Changing a nanobody against a Fur family regulator

The target was a Fur family transcriptional regulator from Mycobacteriaceae: MLRQTLLSYLADARRSLTTAQLREHTEEHFRQPIVIETVYRSLTVLGRRGDVKRRNTSGRHTHWVRSSEARLGRK

The starting nanobody, numbered sequentially along its chain, was: QLQLVESGGGLVQAGGSMRLSCAASRNIRYSLMGWHRQAPGKQRELVAKILFEDTNYADSVKGRFTISRDNTKNTVYLQMNSLKVEDTAVYYCAAEKLLKRETYWGQGTQVTVSS

All structures and outcomes came from computational predictions of the interface, with nothing measured in a laboratory.

The first design put glutamate in place of Leu51 in the nanobody's CDR2, and predicted binding was reduced. Leucine had rested against target Gln4, while the variant could not be placed reliably. A charge probably suited this packing position poorly.

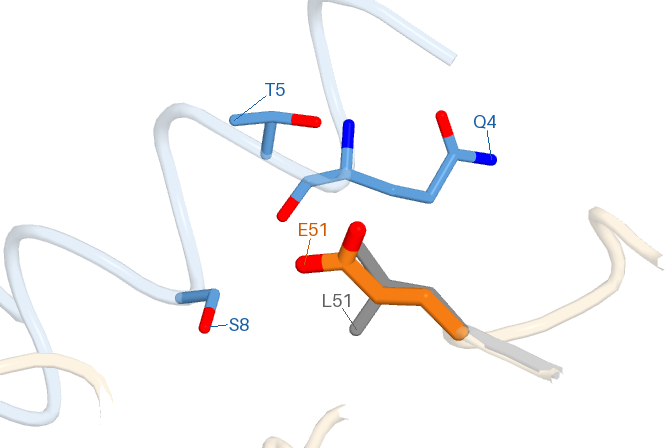
Glutamate (orange) in place of Leu51 (gray), overlaid on the earlier pose, with target Gln4, Thr5 and Ser8 (blue). Here and below, any dashes link polar atoms that lie close in one sampled model; the text follows the consensus of the predictions, so the two can differ.

Threonine in place of Asp54 in CDR2, with isoleucine in place of Leu98 in CDR3, weakened predicted binding. Asp54 had hydrogen-bonded to the backbone of target Met1, and Leu98 had packed against target Tyr9 and His29. The new pose was uncertain, and neither replacement could be blamed individually.

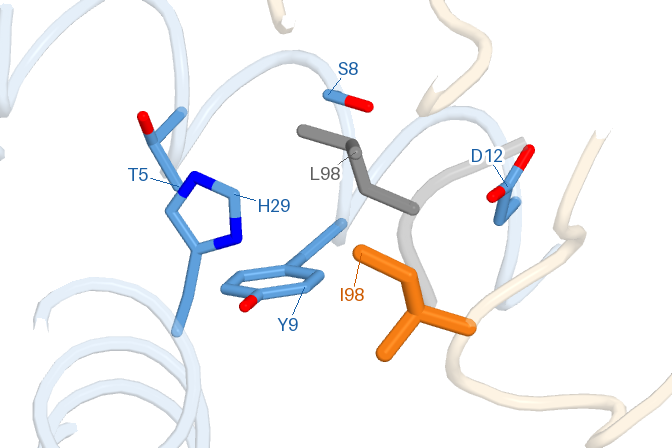
Isoleucine in place of Leu98, with target Thr5, Ser8, Tyr9, Asp12 and His29.

With only asparagine in place of Asp54, predicted binding was essentially unchanged. No dependable pose emerged, but the result suggested that the negative charge beside target Met1 was dispensable.

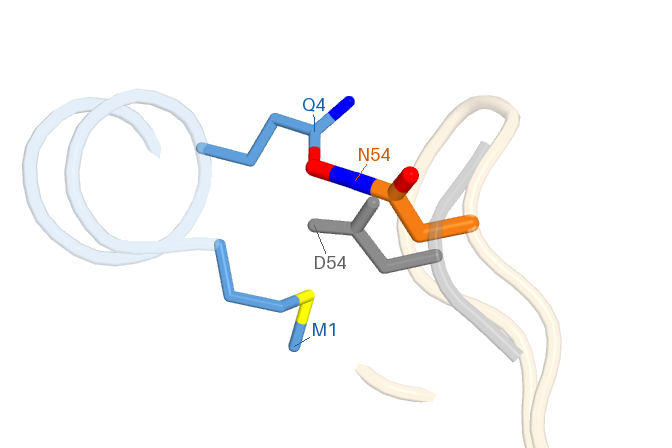
Asparagine in place of Asp54, with target Met1 and Gln4.

Asparagine in place of Asp54, together with lysine in place of Arg101 in CDR3, also left predicted binding about the same. Asn54 lay against target Met1 and hydrogen-bonded to target Gln4. Lysine, positive like arginine, preserved the salt bridge to target Glu28.

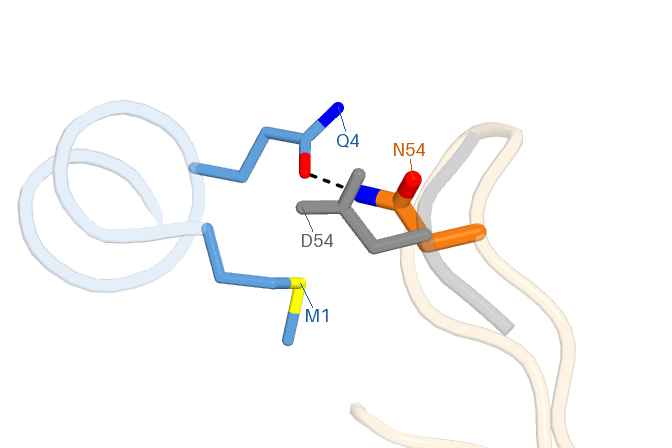
Asparagine in place of Asp54, beside target Met1 and Gln4.

The next design combined phenylalanine in place of Asn27 in CDR1 with serine in place of Leu51 and threonine in place of Glu53 in CDR2. Predicted binding was weaker. Asn27 had made no consistent contact and Glu53 had only grazed target Gln4, so the loss of leucine's packing was a plausible cause, though the pose was unresolved.

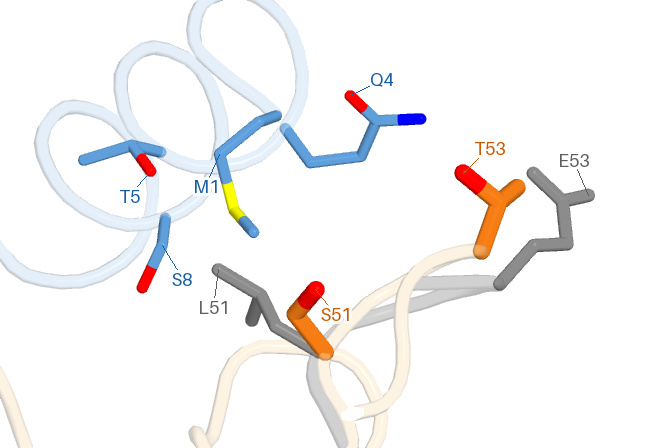
Serine in place of Leu51 and threonine in place of Glu53, overlaid on the earlier pose, with target Met1, Gln4, Thr5 and Ser8.

Methionine in place of Arg29 in CDR1, plus arginine in place of Leu99 in CDR3, was expected to hurt. Arg29 had lacked a steady partner, whereas Leu99 had nestled among target Tyr9, Asp12, Ala13 and His25. A long, charged side chain may have fitted badly there, but no reliable pose showed this.

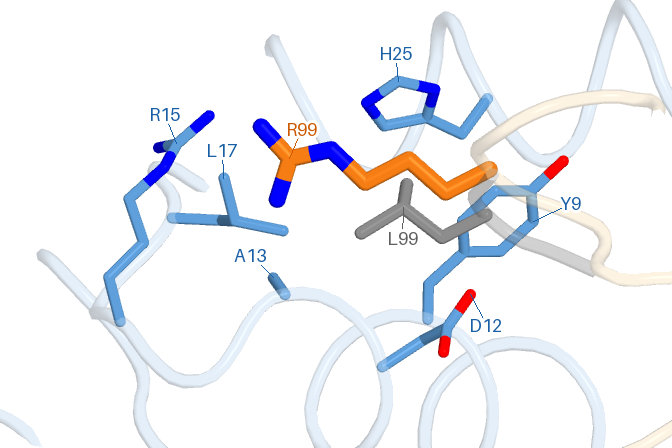
Arginine in place of Leu99, with target Tyr9, Asp12, Ala13, Arg15, Leu17 and His25.

Predicted binding held level with arginine in place of Lys97 and lysine in place of Arg101, both in CDR3. Arg97 formed a salt bridge with target Asp12, where lysine had only packed, and Lys101 still paired with target Glu28. Leu98 lost its backbone hydrogen bond to target Asp12, perhaps offsetting the new bridge. The starting nanobody remained the incumbent, the design to beat.

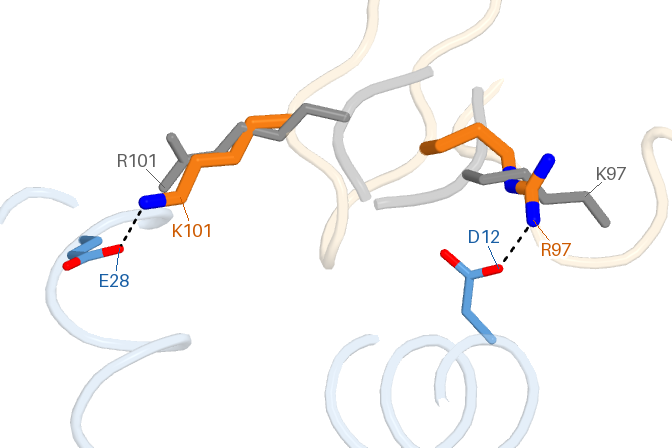
Arginine in place of Lys97 and lysine in place of Arg101, with target Asp12 and Glu28.

Asparagine in place of Asp54, with tyrosine in place of Lys100 in CDR3, improved predicted binding. Tyr100 packed against target Asp12, which lysine had merely brushed. Asn54 again hydrogen-bonded to target Gln4, while Leu98 lost its backbone bond to target Asp12. Because asparagine alone had been neutral, the aromatic ring probably supplied the gain, possibly with asparagine's help. This design became the incumbent.

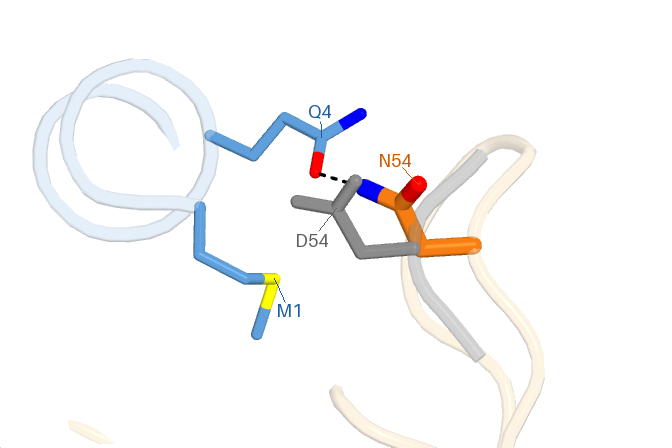
Asparagine in place of Asp54, shown with target Met1 and Gln4.

A design with methionine in place of Tyr30 in CDR1, glutamine in place of Leu98 and tyrosine in place of Leu99 had far weaker predicted binding. Tyr30 had contacted target Leu7, Ala11 and Arg66, and both leucines had leaned on target Tyr9. Disturbing both patches at once probably removed too much nonpolar packing, and the variant had no trustworthy pose.

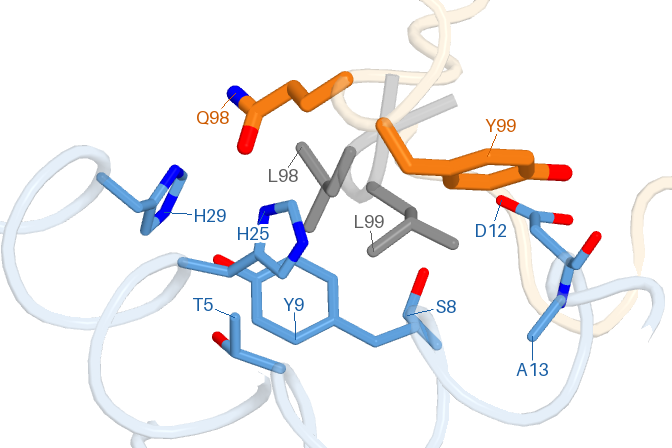
Glutamine in place of Leu98 and tyrosine in place of Leu99, overlaid on the earlier pose, with target Tyr9, Asp12, His25 and His29 among the residues drawn.

Aspartate in place of Glu53, with lysine in place of Arg101, left predicted binding roughly unchanged, so the incumbent stayed. The shorter aspartate gave up a hydrogen bond to target Gln4, suggesting that this bond mattered little. Lysine maintained both packing and charge pairing with target Glu28.

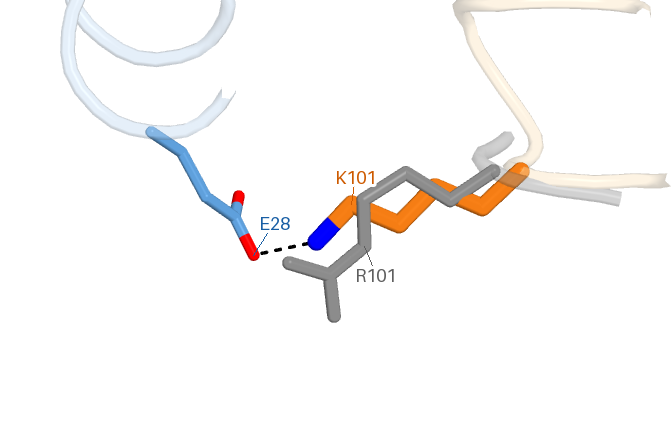
Lysine in place of Arg101, with target Glu28.

Isoleucine in place of Asn54, tryptophan in place of Leu98 and tyrosine in place of Arg101 together reduced predicted binding sharply. The new side chains could not reproduce the hydrogen bond to target Gln4 or the salt bridge to target Glu28, and tryptophan may have crowded target Tyr9 and His29. The pose was uncertain, and these effects could not be separated.

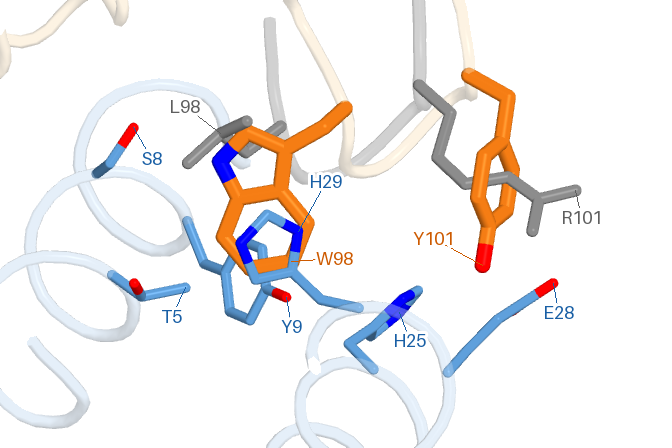
Tryptophan in place of Leu98 and tyrosine in place of Arg101, overlaid on the earlier pose, with target residues including Tyr9, His25, Glu28 and His29.

With tryptophan in place of Phe52 in CDR2, phenylalanine in place of Tyr100 and lysine in place of Arg101, predicted binding was weaker. Trp52 kept the packing against target Gln4 and Leu7 and added hydrogen bonds, and both CDR3 leucines gained backbone bonds to target Asp12. However, Phe100 scarcely reached that aspartate, Lys97 lost its salt bridge to it, and Leu98 left target His29. Nanobody Arg26 also approached the similarly charged target Arg14. These costs apparently outweighed the added hydrogen bonds.

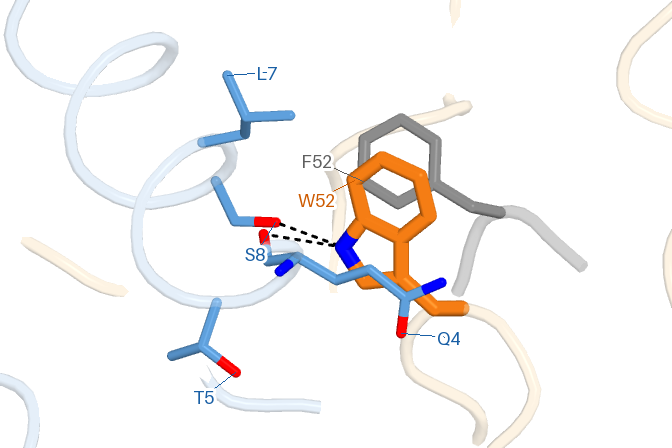
Tryptophan in place of Phe52, with target Gln4, Thr5, Leu7 and Ser8.

Phenylalanine in place of Arg101, on its own, was expected to hurt greatly. Arginine had paired with target Glu28, which an uncharged ring cannot do, and the variant found no convincing pose. Since lysine had been tolerated, positive charge seemed to be the requirement here.

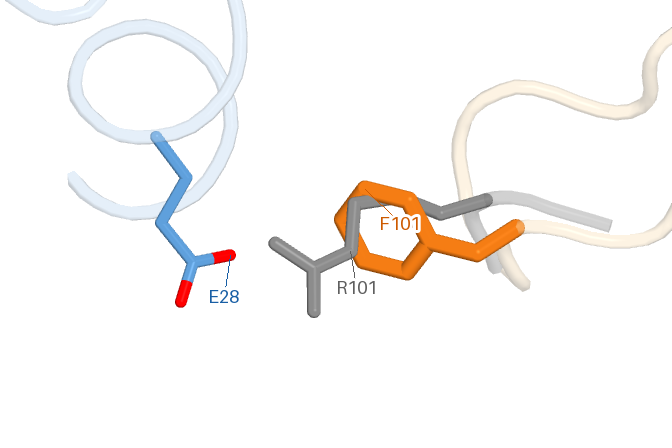
Phenylalanine in place of Arg101, with target Glu28.

Serine in place of Leu99 made predicted binding much weaker. In the incumbent, leucine had filled a site lined by target Tyr9, Asp12, Ala13, Leu17 and His25. Small, polar serine presumably left that space unfilled, although its contacts could not be established.

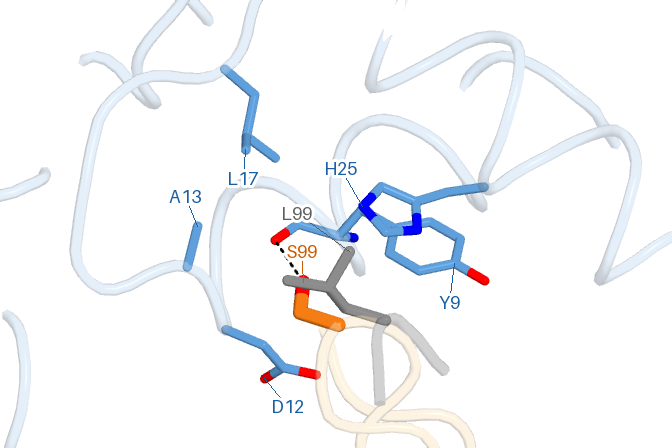
Serine in place of Leu99, with target Tyr9, Asp12, Ala13, Leu17 and His25.

Methionine in place of Ser31 in CDR1, arginine in place of Lys97 and lysine in place of Arg101 made predicted binding much stronger. The salt bridges to target Asp12 and Glu28 persisted, although Arg97 sat near the positive target Arg14. Phe52 gained packing against target Ser8, and Asn54 against target Gln4, while Tyr30 and Leu99 shed some contacts. Neither serine nor methionine at position 31 touched the target consistently, and the other two replacements had been neutral in the starting nanobody. Met31 may have acted indirectly on the loops, but the contacts did not explain so large a gain. All three replacements passed into the new incumbent.

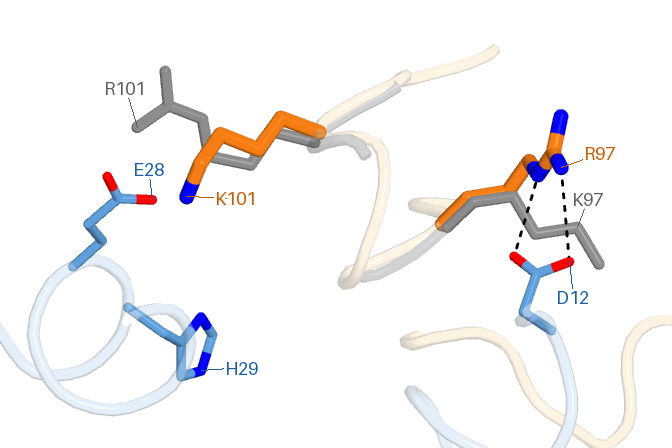
Arginine in place of Lys97 and lysine in place of Arg101, with target Asp12, Glu28 and His29.

Tryptophan in place of Arg97 reduced predicted binding. The ring lay against target Ala11 and Asp12, and Tyr100 gained contacts with target Arg14, but the salt bridge to target Asp12 and the recently gained CDR2 packing disappeared. Extra bulk seemed a poor substitute for a complementary charge.

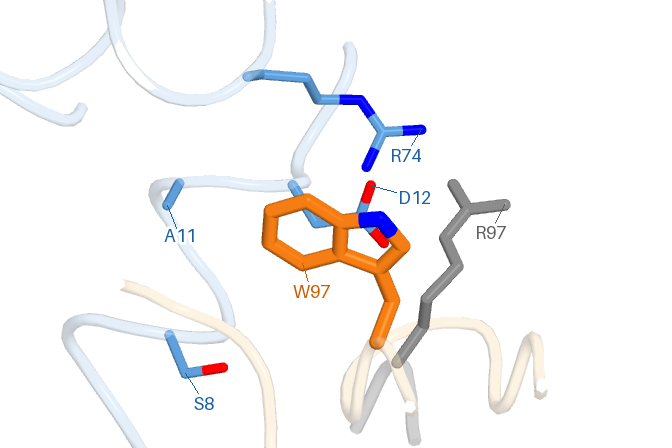
Tryptophan in place of Arg97, with target Ser8, Ala11, Asp12 and Arg74.

Glutamate in place of Arg29 was expected to help, and this design became the incumbent. Arginine had touched target Leu72 and hydrogen-bonded to its backbone, whereas glutamate made no lasting contact, so direct contacts did not account for the gain. A negative charge may have better suited the target's positively charged tail.

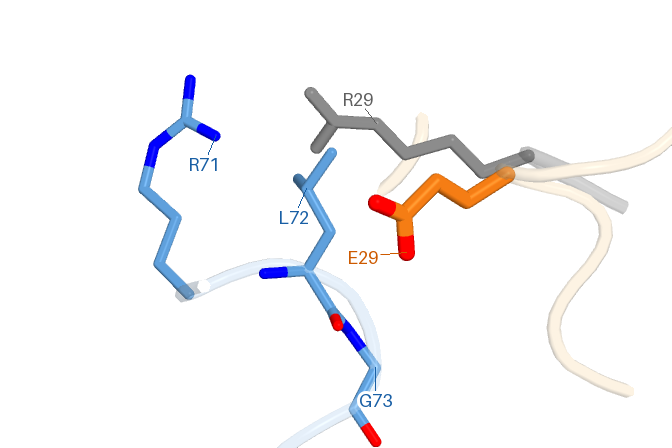
Glutamate in place of Arg29, with target Arg71, Leu72 and Gly73.

With arginine in place of Tyr30, predicted binding was greatly reduced. Tyrosine had covered target Ala11 and Asp12 while its backbone hydrogen-bonded to target Ser8. The variant could not be positioned with confidence, and a flexible, charged chain probably failed to supply the ring's flat packing surface.

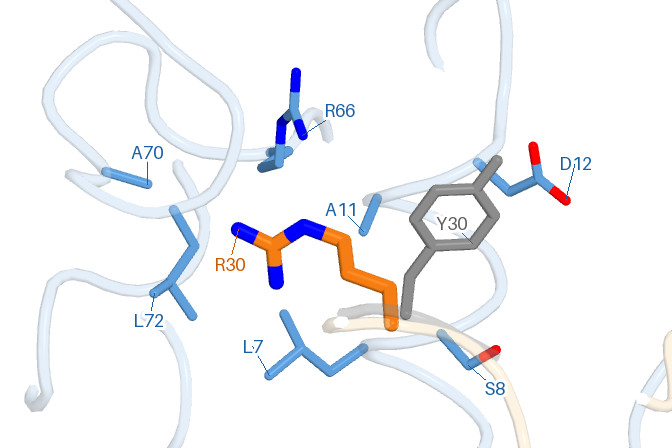
Arginine in place of Tyr30, overlaid on the earlier pose, with target residues including Leu7, Ser8, Ala11, Asp12 and Arg66.

The best design overall carried Glu29, Met31, Asn54, Arg97, Tyr100 and Lys101. Its interface was confidently modelled, and its predicted binding was far stronger than that of the starting nanobody.

Its sequence was: QLQLVESGGGLVQAGGSMRLSCAASRNIEYMLMGWHRQAPGKQRELVAKILFENTNYADSVKGRFTISRDNTKNTVYLQMNSLKVEDTAVYYCAAERLLYKETYWGQGTQVTVSS

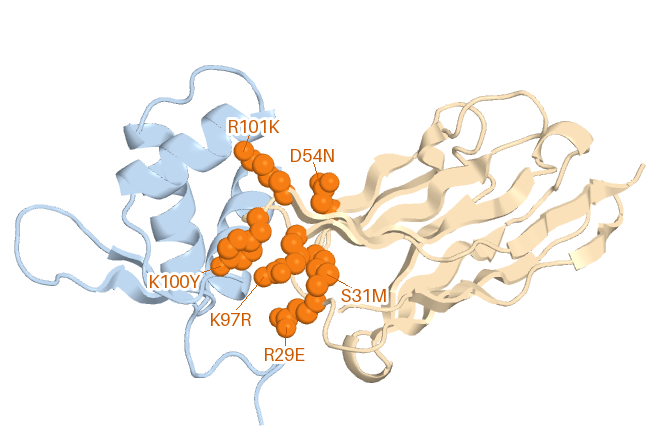
The final complex, with the target in pale blue, the nanobody in pale orange and the side chains that differ from the start as orange spheres.

Against this target, the predictions favored nonpolar packing flanked by positive charges in CDR3. Leu98 and Leu99 covered the helical surface around target Tyr9, His25 and His29. Position 97 did best with a positive side chain facing target Asp12, and position 101 needed lysine or arginine facing target Glu28. Tyrosine at position 100 added packing against target Asp12.

In the other loops, the predictions favored keeping Tyr30 over target Ala11, and the hydrophobic Leu51 and Phe52 around target Gln4. Positions 53 and 54 tolerated conservative polar replacements. Glu29, and possibly Met31, helped without steady contact. The replacements to avoid were aromatic rings at positions 97 and 101, a small polar residue at 99, glutamate at 51 and arginine at 30. Every design that altered Leu98 also had weaker predicted binding, though that residue was never replaced alone.